# Substitutions at an antibody interface with the prosolanapyrone synthase carrier domain

The target is the carrier domain of prosolanapyrone synthase from *Alternaria solani*.

Target sequence: RTVALVTDAIVKTVAQMLFVDASGVDASRTVADYGVDSLIAAELRNWFNVAFGADVSMLEMLDTATSMKILANKIVDGA

Starting antibody Fv, numbered sequentially along each chain: VH: EVQLQQSGAELVKPGASVKLSCTASGFTSLGHPIHWVKQRPEQGLEWIGRILIYKGIIKYDPKFQGKATITADTSSNAAYLQLSSLTSEDTAVYFCARLTSGRAYWGQGTLVTVSS VL: DIVLTQSPASLAVSLGQRATISCRASESLTDDYFTNLHWYQQKPGQPPKLLIYRASKLESGIPTRFSGSGSRTDFTLTINPVEADDVATYYCQQGDSSSNAFGGGTKLEIK

Here is the predicted structure of the unmutated complex.
Amino acid sequence: RTVALVTDAIVKTVAQMLFVDASGVDASRTVADYGVDSLIAAELRNWFNVAFGADVSMLEMLDTATSMKILANKIVDGA
Amino acid sequence: EVQLQQSGAELVKPGASVKLSCTASGFTSLGHPIHWVKQRPEQGLEWIGRILIYKGIIKYDPKFQGKATITADTSSNAAYLQLSSLTSEDTAVYFCARLTSGRAYWGQGTLVTVSS
Amino acid sequence: DIVLTQSPASLAVSLGQRATISCRASESLTDDYFTNLHWYQQKPGQPPKLLIYRASKLESGIPTRFSGSGSRTDFTLTINPVEADDVATYYCQQGDSSSNAFGGGTKLEIK
């Protein structure tokens, strides 16, 4: 698994949950920038666990400095 | 709280155009598209299309290509639906909505009546 | 384009009984991780209200007598027991990053 592949998967999953084209989701932005609420965040946490075996906290996901690319790096490093 | 306020009812003549508005309030986040949905009297719901306001990314149901034009104004956090070449088939309530997996916020609907 | 076919078009059920509403999709709505089928309730003069998302997940504030099941192309909304407040039209909806569609609706009445 590479950071690029994990980043693309995160972007596509966020786009699916928001009902937008993947081109509407920038990996350099945070999940919180896209108005992800606690329900969508909980579903993303479950998806991170099922897809990657990763345990991403709500605090990490909602952090204003943690872009989707940074999340991907954490997943690759923690795997 | 997320609220969607729609413009008032329209009474228009066949062949004219109309522009409906939908203004979101209660937050200023990226990434939530505004959807437009048509419902003719005593009929079902028809998805027209959506717009992602901050990027201007639009998708239409093919049935509404050429009939509907969706636009947005980022500064006012508003989306617009323009309907052209109106006929009696366009008489309906038009809803705007913010639809995501697990969340749905609907405007009150705007009645458009096309009458000669 | 995905077509959603609901059945029946109308349904009359006695209070306290079970109502079952079907939605069939023209192609699979289930991927490796998600099922992109949702259920809405609409009463006259009101906008639709989300009941069930991702086929089986109950929206906040919705009574547990509403439930959803199914996968891929065949989906069911169950109301058990039916109460007077449930008189409405019910729609299935497919929504994801690529497309959106509504089923034709099922009108529930009390007999």

All structures and outcomes described here are computational predictions, and none has been tested by experiment.

## CDR-H1 and the light-chain loops

The first mutant combines VH G31Q/H32Y with VL E59Q/S97R and is predicted to bind about as tightly as the starting design, which remains the reference. VH Gln31 settles against target Tyr34, but VH Tyr32 loses the histidine's hydrogen bonds to the backbone of target Tyr34 and Gly35. VL residue 97 moves from target Ala15 and Gln16 to Val20 and Asp21, while VL residue 59 makes no lasting contact in either form. Gains and losses may offset each other.

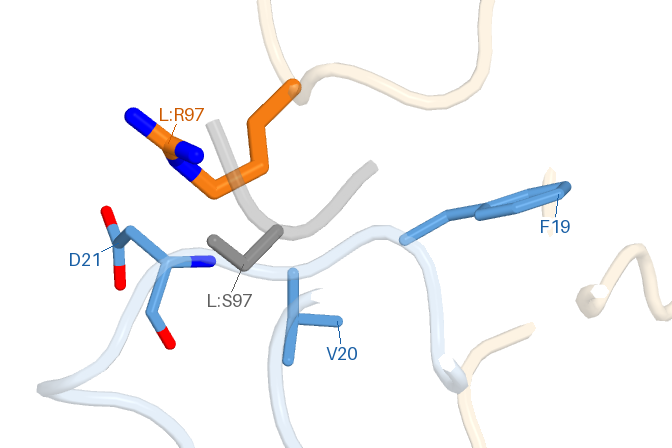
VL S97R near target Phe19, Val20 and Asp21, with the old binder laid onto the new pose (old side chain gray, new orange, target blue). Only one of the repeated predictions is pictured each time, with dashes for its possible hydrogen bonds; the text follows the consensus of the predictions, so the two can differ.

Predicted binding with VH H32L holds, and the reference is unchanged. Leucine cannot reproduce the histidine's side-chain hydrogen bonds, and VH Tyr54 also lets go of target Gly24 and Tyr34. These contacts therefore appear to contribute little.

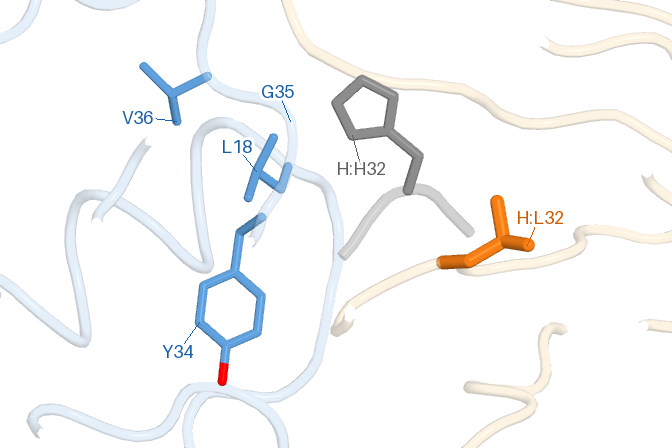
VH H32L beside target Leu18, Tyr34, Gly35 and Val36.

## The heavy-chain loops along target Met17 to Val25

The VH S101D mutant is set against the reference, and its computed binding is indistinguishable, so it is not kept. This CDR-H3 residue still rests on target Met17 and shares a backbone hydrogen bond with it, a bond that needs no particular side chain.

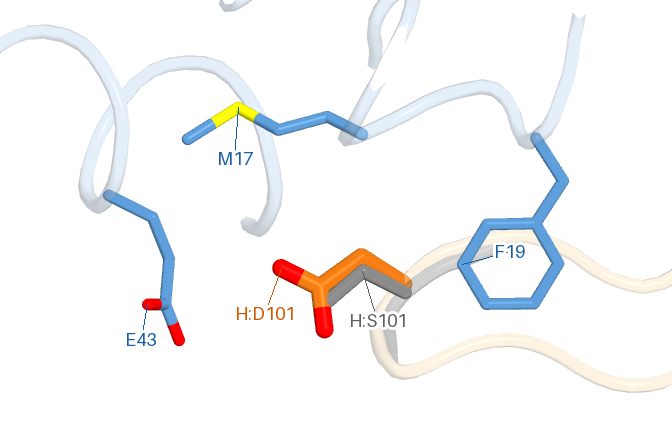
VH S101D with target Met17, Phe19 and Glu43.

The next substitution is VH S101L, and the result is a tighter predicted binder than the reference. Leucine keeps the interactions with target Met17 and extends to target Glu43, although VH His32 and His35 lose touch with target Gly35 and Phe19, respectively. Since aspartate made no difference, the benefit plausibly comes from burying more nonpolar surface beside the methionine. This mutant becomes the reference.

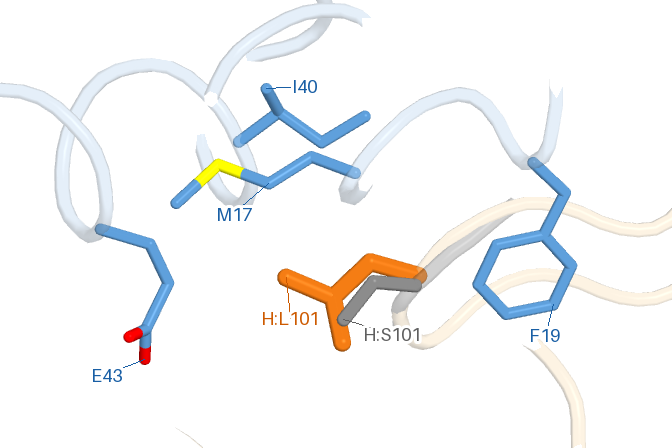
VH S101L among target Met17, Phe19, Ile40 and Glu43.

VH P33D yields a binder expected to grip the target far less firmly, and it is discarded. The CDR-H1 proline lies against target Val20. The mutant cannot be placed reliably on the target, so its contacts are unknown, but a carboxylate would probably be costly to bury against this hydrophobic stretch.

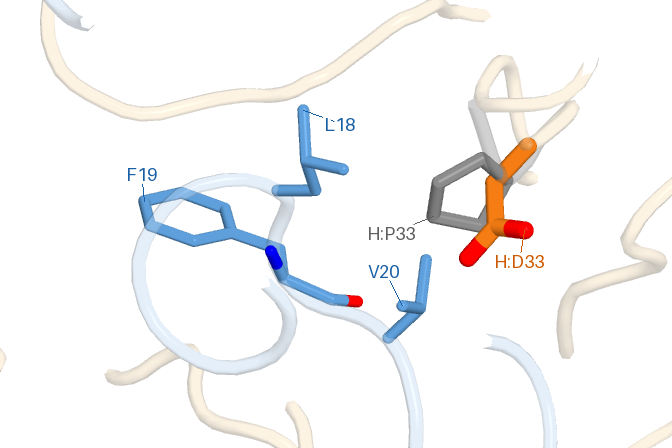
VH P33D near target Leu18, Phe19 and Val20.

Relative to the reference, VH L52W is predicted to bind better. Leucine at this CDR-H2 position touches target Val20 and Gly24, whereas tryptophan also reaches Asp21, Val25 and Tyr34. Backbone hydrogen bonds form from VH Leu30 and Gly31 to target Asp33 and Tyr34, while VH His32 and Lys55 give up polar contacts. The broad indole seems to fill the space between the target's valines and tyrosine more completely, and the mutant becomes the reference.

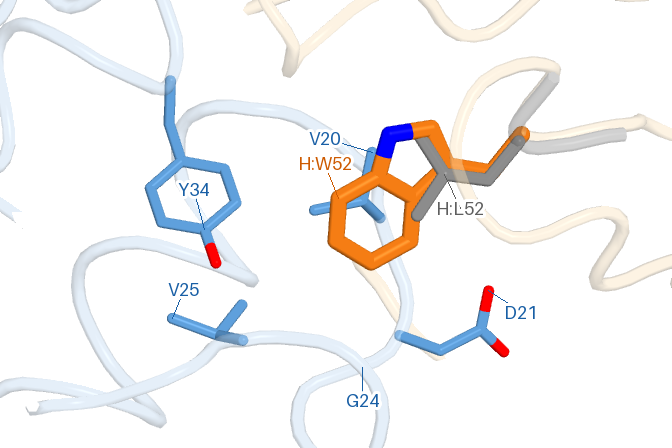
VH L52W with target Val20, Asp21, Gly24, Val25 and Tyr34.

Put simply, VH R50S/K55Y/I57N/T100W makes the binder stick far less tightly in the prediction, and it is dropped. No dependable binding mode emerges. In the reference, VH Arg50 hydrogen-bonds to the backbone of target Phe19 and forms a salt bridge with target Asp21, while VH Lys55, Ile57 and Thr100 touch target Gly24, Asp21 and Leu18, respectively. Losing the arginine or crowding the leucine with tryptophan could be responsible, but the effects cannot be separated.

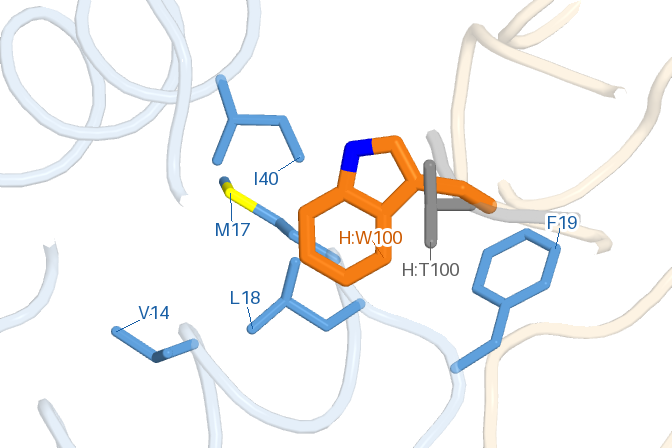
VH T100W laid onto the earlier design's pose, near target Val14, Met17, Leu18, Phe19 and Ile40.

Modelled binding with VH R50W/K59Y/L101D and VL Y53L worsens sharply, so the reference stands. The set removes the salt bridges from VH Arg50 and Lys59 to target Asp21, replaces VH Leu101 with an acid near target Glu43, and shortens the VL framework residue that meets target Leu39. Any of these could matter, and the mutant's placement is too uncertain to decide among them.

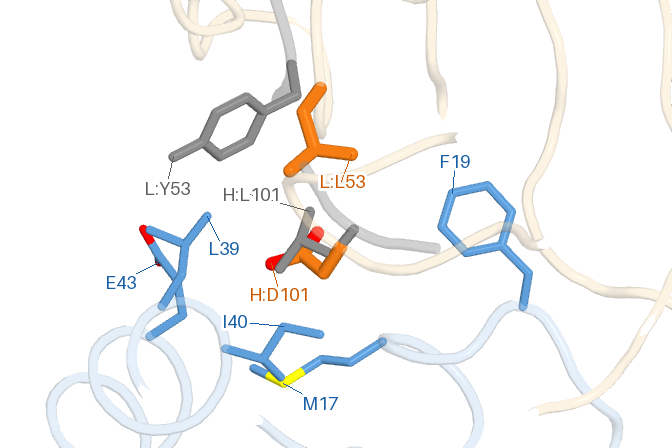
VH L101D and VL Y53L with target Met17, Phe19, Leu39, Ile40 and Glu43.

The mutant carrying VH L30G/L99V and VL N36R/N100S is compared with the reference, and its predicted binding is far inferior. It finds no well-defined position and is rejected. Beforehand, VH Leu30 covers target Arg29, Asp33 and Tyr34, VH Leu99 meets target Phe19, VL Asn36 hydrogen-bonds to target Gln16, and VL Asn100 grazes target Phe19. Trimming the leucines may loosen the packing, or the arginine may be too bulky.

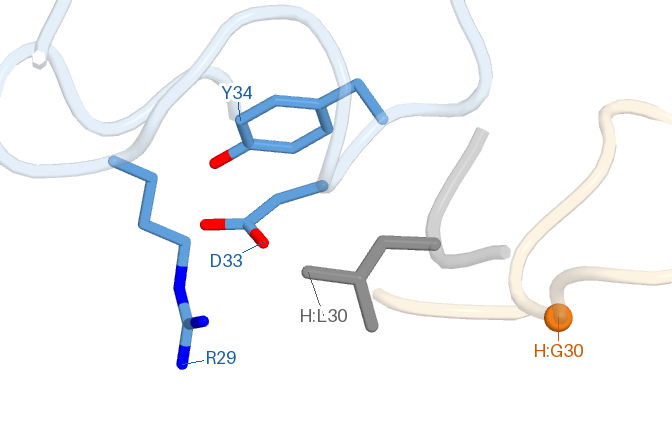
VH L30G laid onto the earlier design's pose, beside target Arg29, Asp33 and Tyr34.

VH R50A is evaluated alone, and the result is a much looser predicted binder, which is not retained. Alanine reaches neither target Phe19 nor Asp21. The effect spreads: VH Leu30 and Gly31 lose their backbone hydrogen bonds, and VH Trp52 leaves target Val25. The arginine appears to anchor the target loop through both charge and hydrogen bonding, and its loss could suffice to explain the earlier mutants that replaced it.

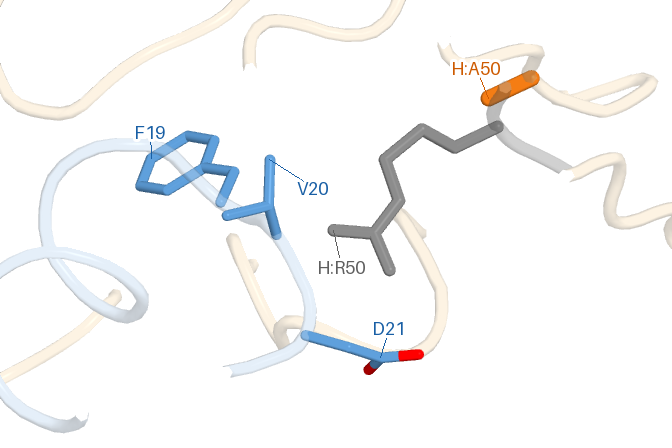
VH R50A facing target Phe19, Val20 and Asp21.

## CDR-L1 and the target helices

VL Y33F yields a binder expected to grip the target about as firmly as the reference, which keeps its tyrosine. Either ring lies against target Trp47, Val50 and Ala51, suggesting that this nonpolar patch has little use for the hydroxyl.

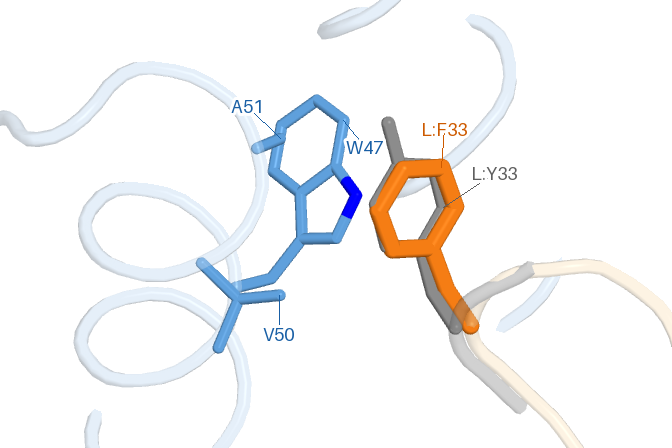
VL Y33F against target Trp47, Val50 and Ala51.

Relative to the reference, VH P33A with VL F34W/N36S/G95A is computed to bind better. VL Trp34 keeps the phenylalanine's contacts with target Thr13, Met17 and Trp47 and adds Gln16. VL Ser36 loses the hydrogen bond to that glutamine, but VL Ser97 gains one involving the backbone. VL Ala95 brings a methyl group onto target Phe19, whereas VH Ala33 only brushes target Val20. Fuller light-chain packing may explain the gain, though no substitution can be credited alone. All four enter the new reference.

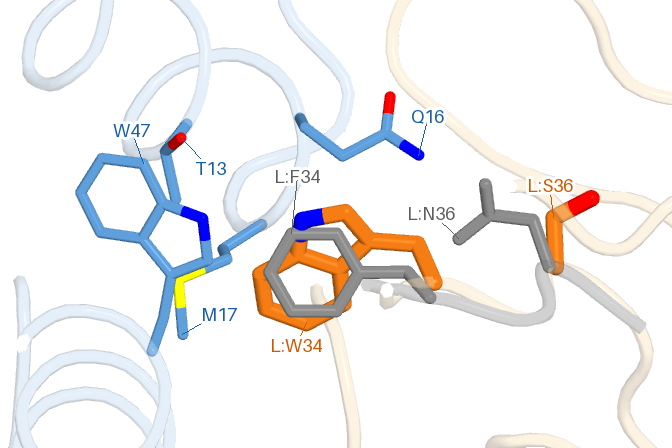
VL F34W/N36S with target Thr13, Gln16, Met17 and Trp47.

## The interface rim and CDR-H3

VH L30P leaves the binder sticking much as before in the model, and it is not adopted. Proline gives up the leucine's packing against target Arg29, Asp33 and Tyr34 and its backbone hydrogen bond, keeping only a glancing contact with target Asp33. The contacts do not explain why this costs so little.

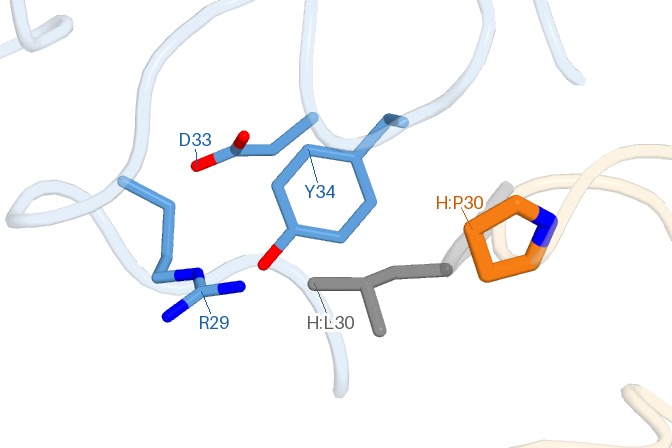
VH L30P near target Arg29, Asp33 and Tyr34.

Predicted binding with VH K55F worsens greatly, and the lysine stays. It touches target Gly24 and hydrogen-bonds to its backbone, whereas phenylalanine turns to target Arg29 and Tyr34. Meanwhile, VH Trp52 loses target Val25 and VL Trp34 loses target Trp47. The new ring may make its own contacts at the price of shifting the whole binder.

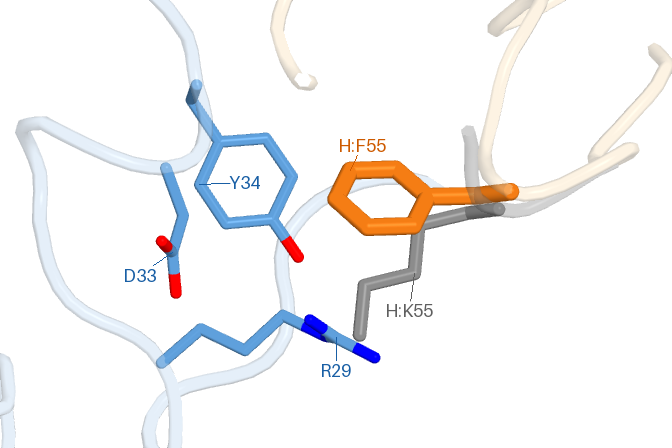
VH K55F near target Arg29, Asp33 and Tyr34, with the old binder laid onto the new pose.

The mutant with VH L99I/L101A/R103K and VL Y53R is set against the reference, and its modelled binding is inferior, so it is set aside. VH Ile99 still meets target Phe19, and VH Ala101 keeps target Met17 while exchanging Glu43 for Phe19. VH Lys103 loses the arginine's salt bridge to target Asp37 and its packing against Leu39. VL Arg53 also leaves target Leu39, pairing instead with target Glu43. Uncovering that leucine and shrinking VH residue 101 are plausible costs, although neither is isolated.

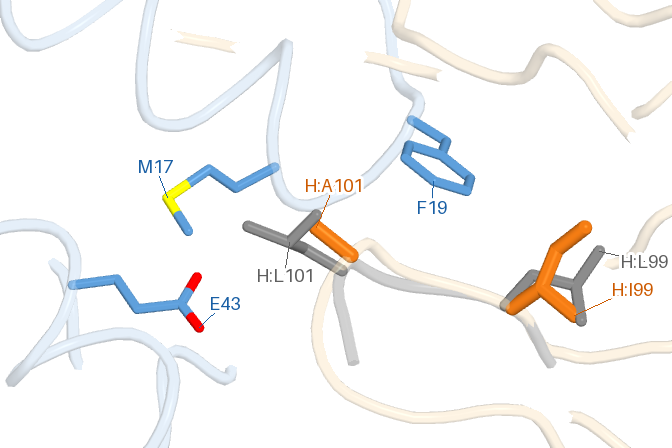
VH L99I/L101A with target Met17, Phe19 and Glu43.

With VH K55E under evaluation, the result is about as tight a predicted binder as the reference, which stands. Glutamate stays against target Gly24 without the backbone hydrogen bond. Neither that bond nor the positive charge seems necessary, so the phenylalanine penalty more likely reflects its bulky, nonpolar ring.

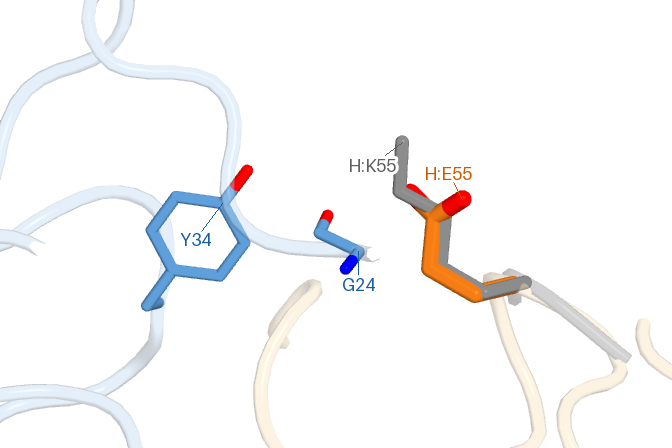
VH K55E beside target Gly24 and Tyr34.

VL S97D yields a binder predicted to grip about as firmly as the reference, and it is not carried forward. In CDR-L3, aspartate trades the serine's hydrogen bonds with target Gln16 for packing against target Ala15 and Gln16, while VL Asp96 loses contact with the glutamine. As the earlier arginine also suggested, this position seems to tolerate varied polar side chains.

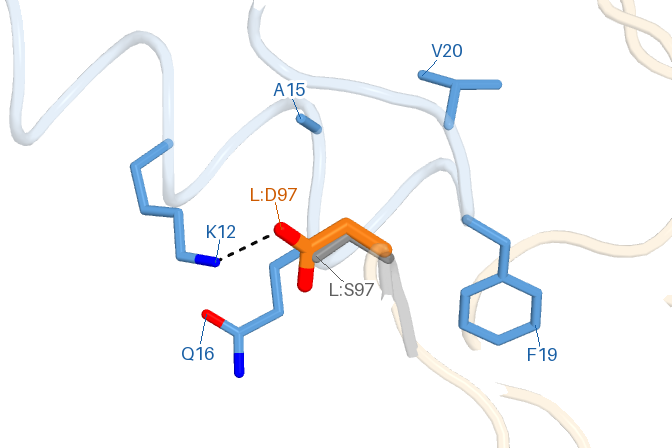
VL S97D among target Lys12, Ala15, Gln16, Phe19 and Val20.

## The interface as a whole

The best design carries VH P33A/L52W/S101L and VL F34W/N36S/G95A. It is predicted to bind far better than the starting design, and its interface is modelled with confidence.

Final sequence: VH: EVQLQQSGAELVKPGASVKLSCTASGFTSLGHAIHWVKQRPEQGLEWIGRIWIYKGIIKYDPKFQGKATITADTSSNAAYLQLSSLTSEDTAVYFCARLTLGRAYWGQGTLVTVSS VL: DIVLTQSPASLAVSLGQRATISCRASESLTDDYWTSLHWYQQKPGQPPKLLIYRASKLESGIPTRFSGSGSRTDFTLTINPVEADDVATYYCQQADSSSNAFGGGTKLEIK

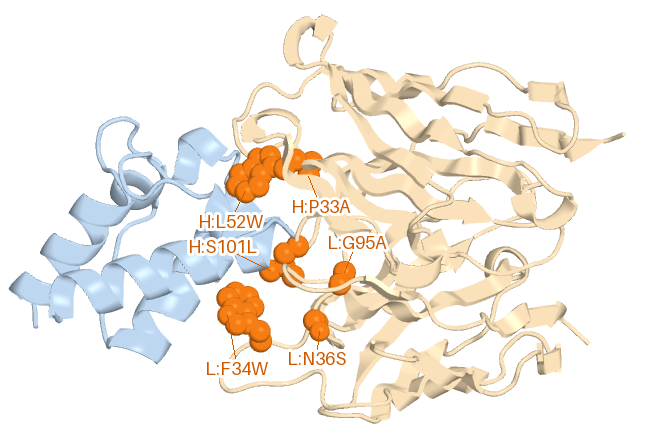
The final complex, with the target pale blue, the binder pale orange and side chains that differ from the start as orange spheres.

The predictions favor a binder that secures target Phe19 to Asp21 with arginine at VH 50 and surrounds this anchor with hydrophobic packing. Single substitutions support tryptophan at VH 52, spanning target Val20, Val25 and Tyr34, and leucine at VH 101, against target Met17. Tryptophan at VL 34 and alanine at VL 95 are favored as part of a group. Evidence for keeping VH Arg103 and VL Tyr53 over target Leu39 likewise comes only from combined substitutions.

Either tyrosine or phenylalanine serves at VL 33, and VH 30, VH 32 and VL 97 allow some variation. The predictions argue against replacing VH Arg50, placing an acid at VH 33 beside target Val20, or putting an aromatic ring at VH 55, where a flexible side chain of either charge is accepted.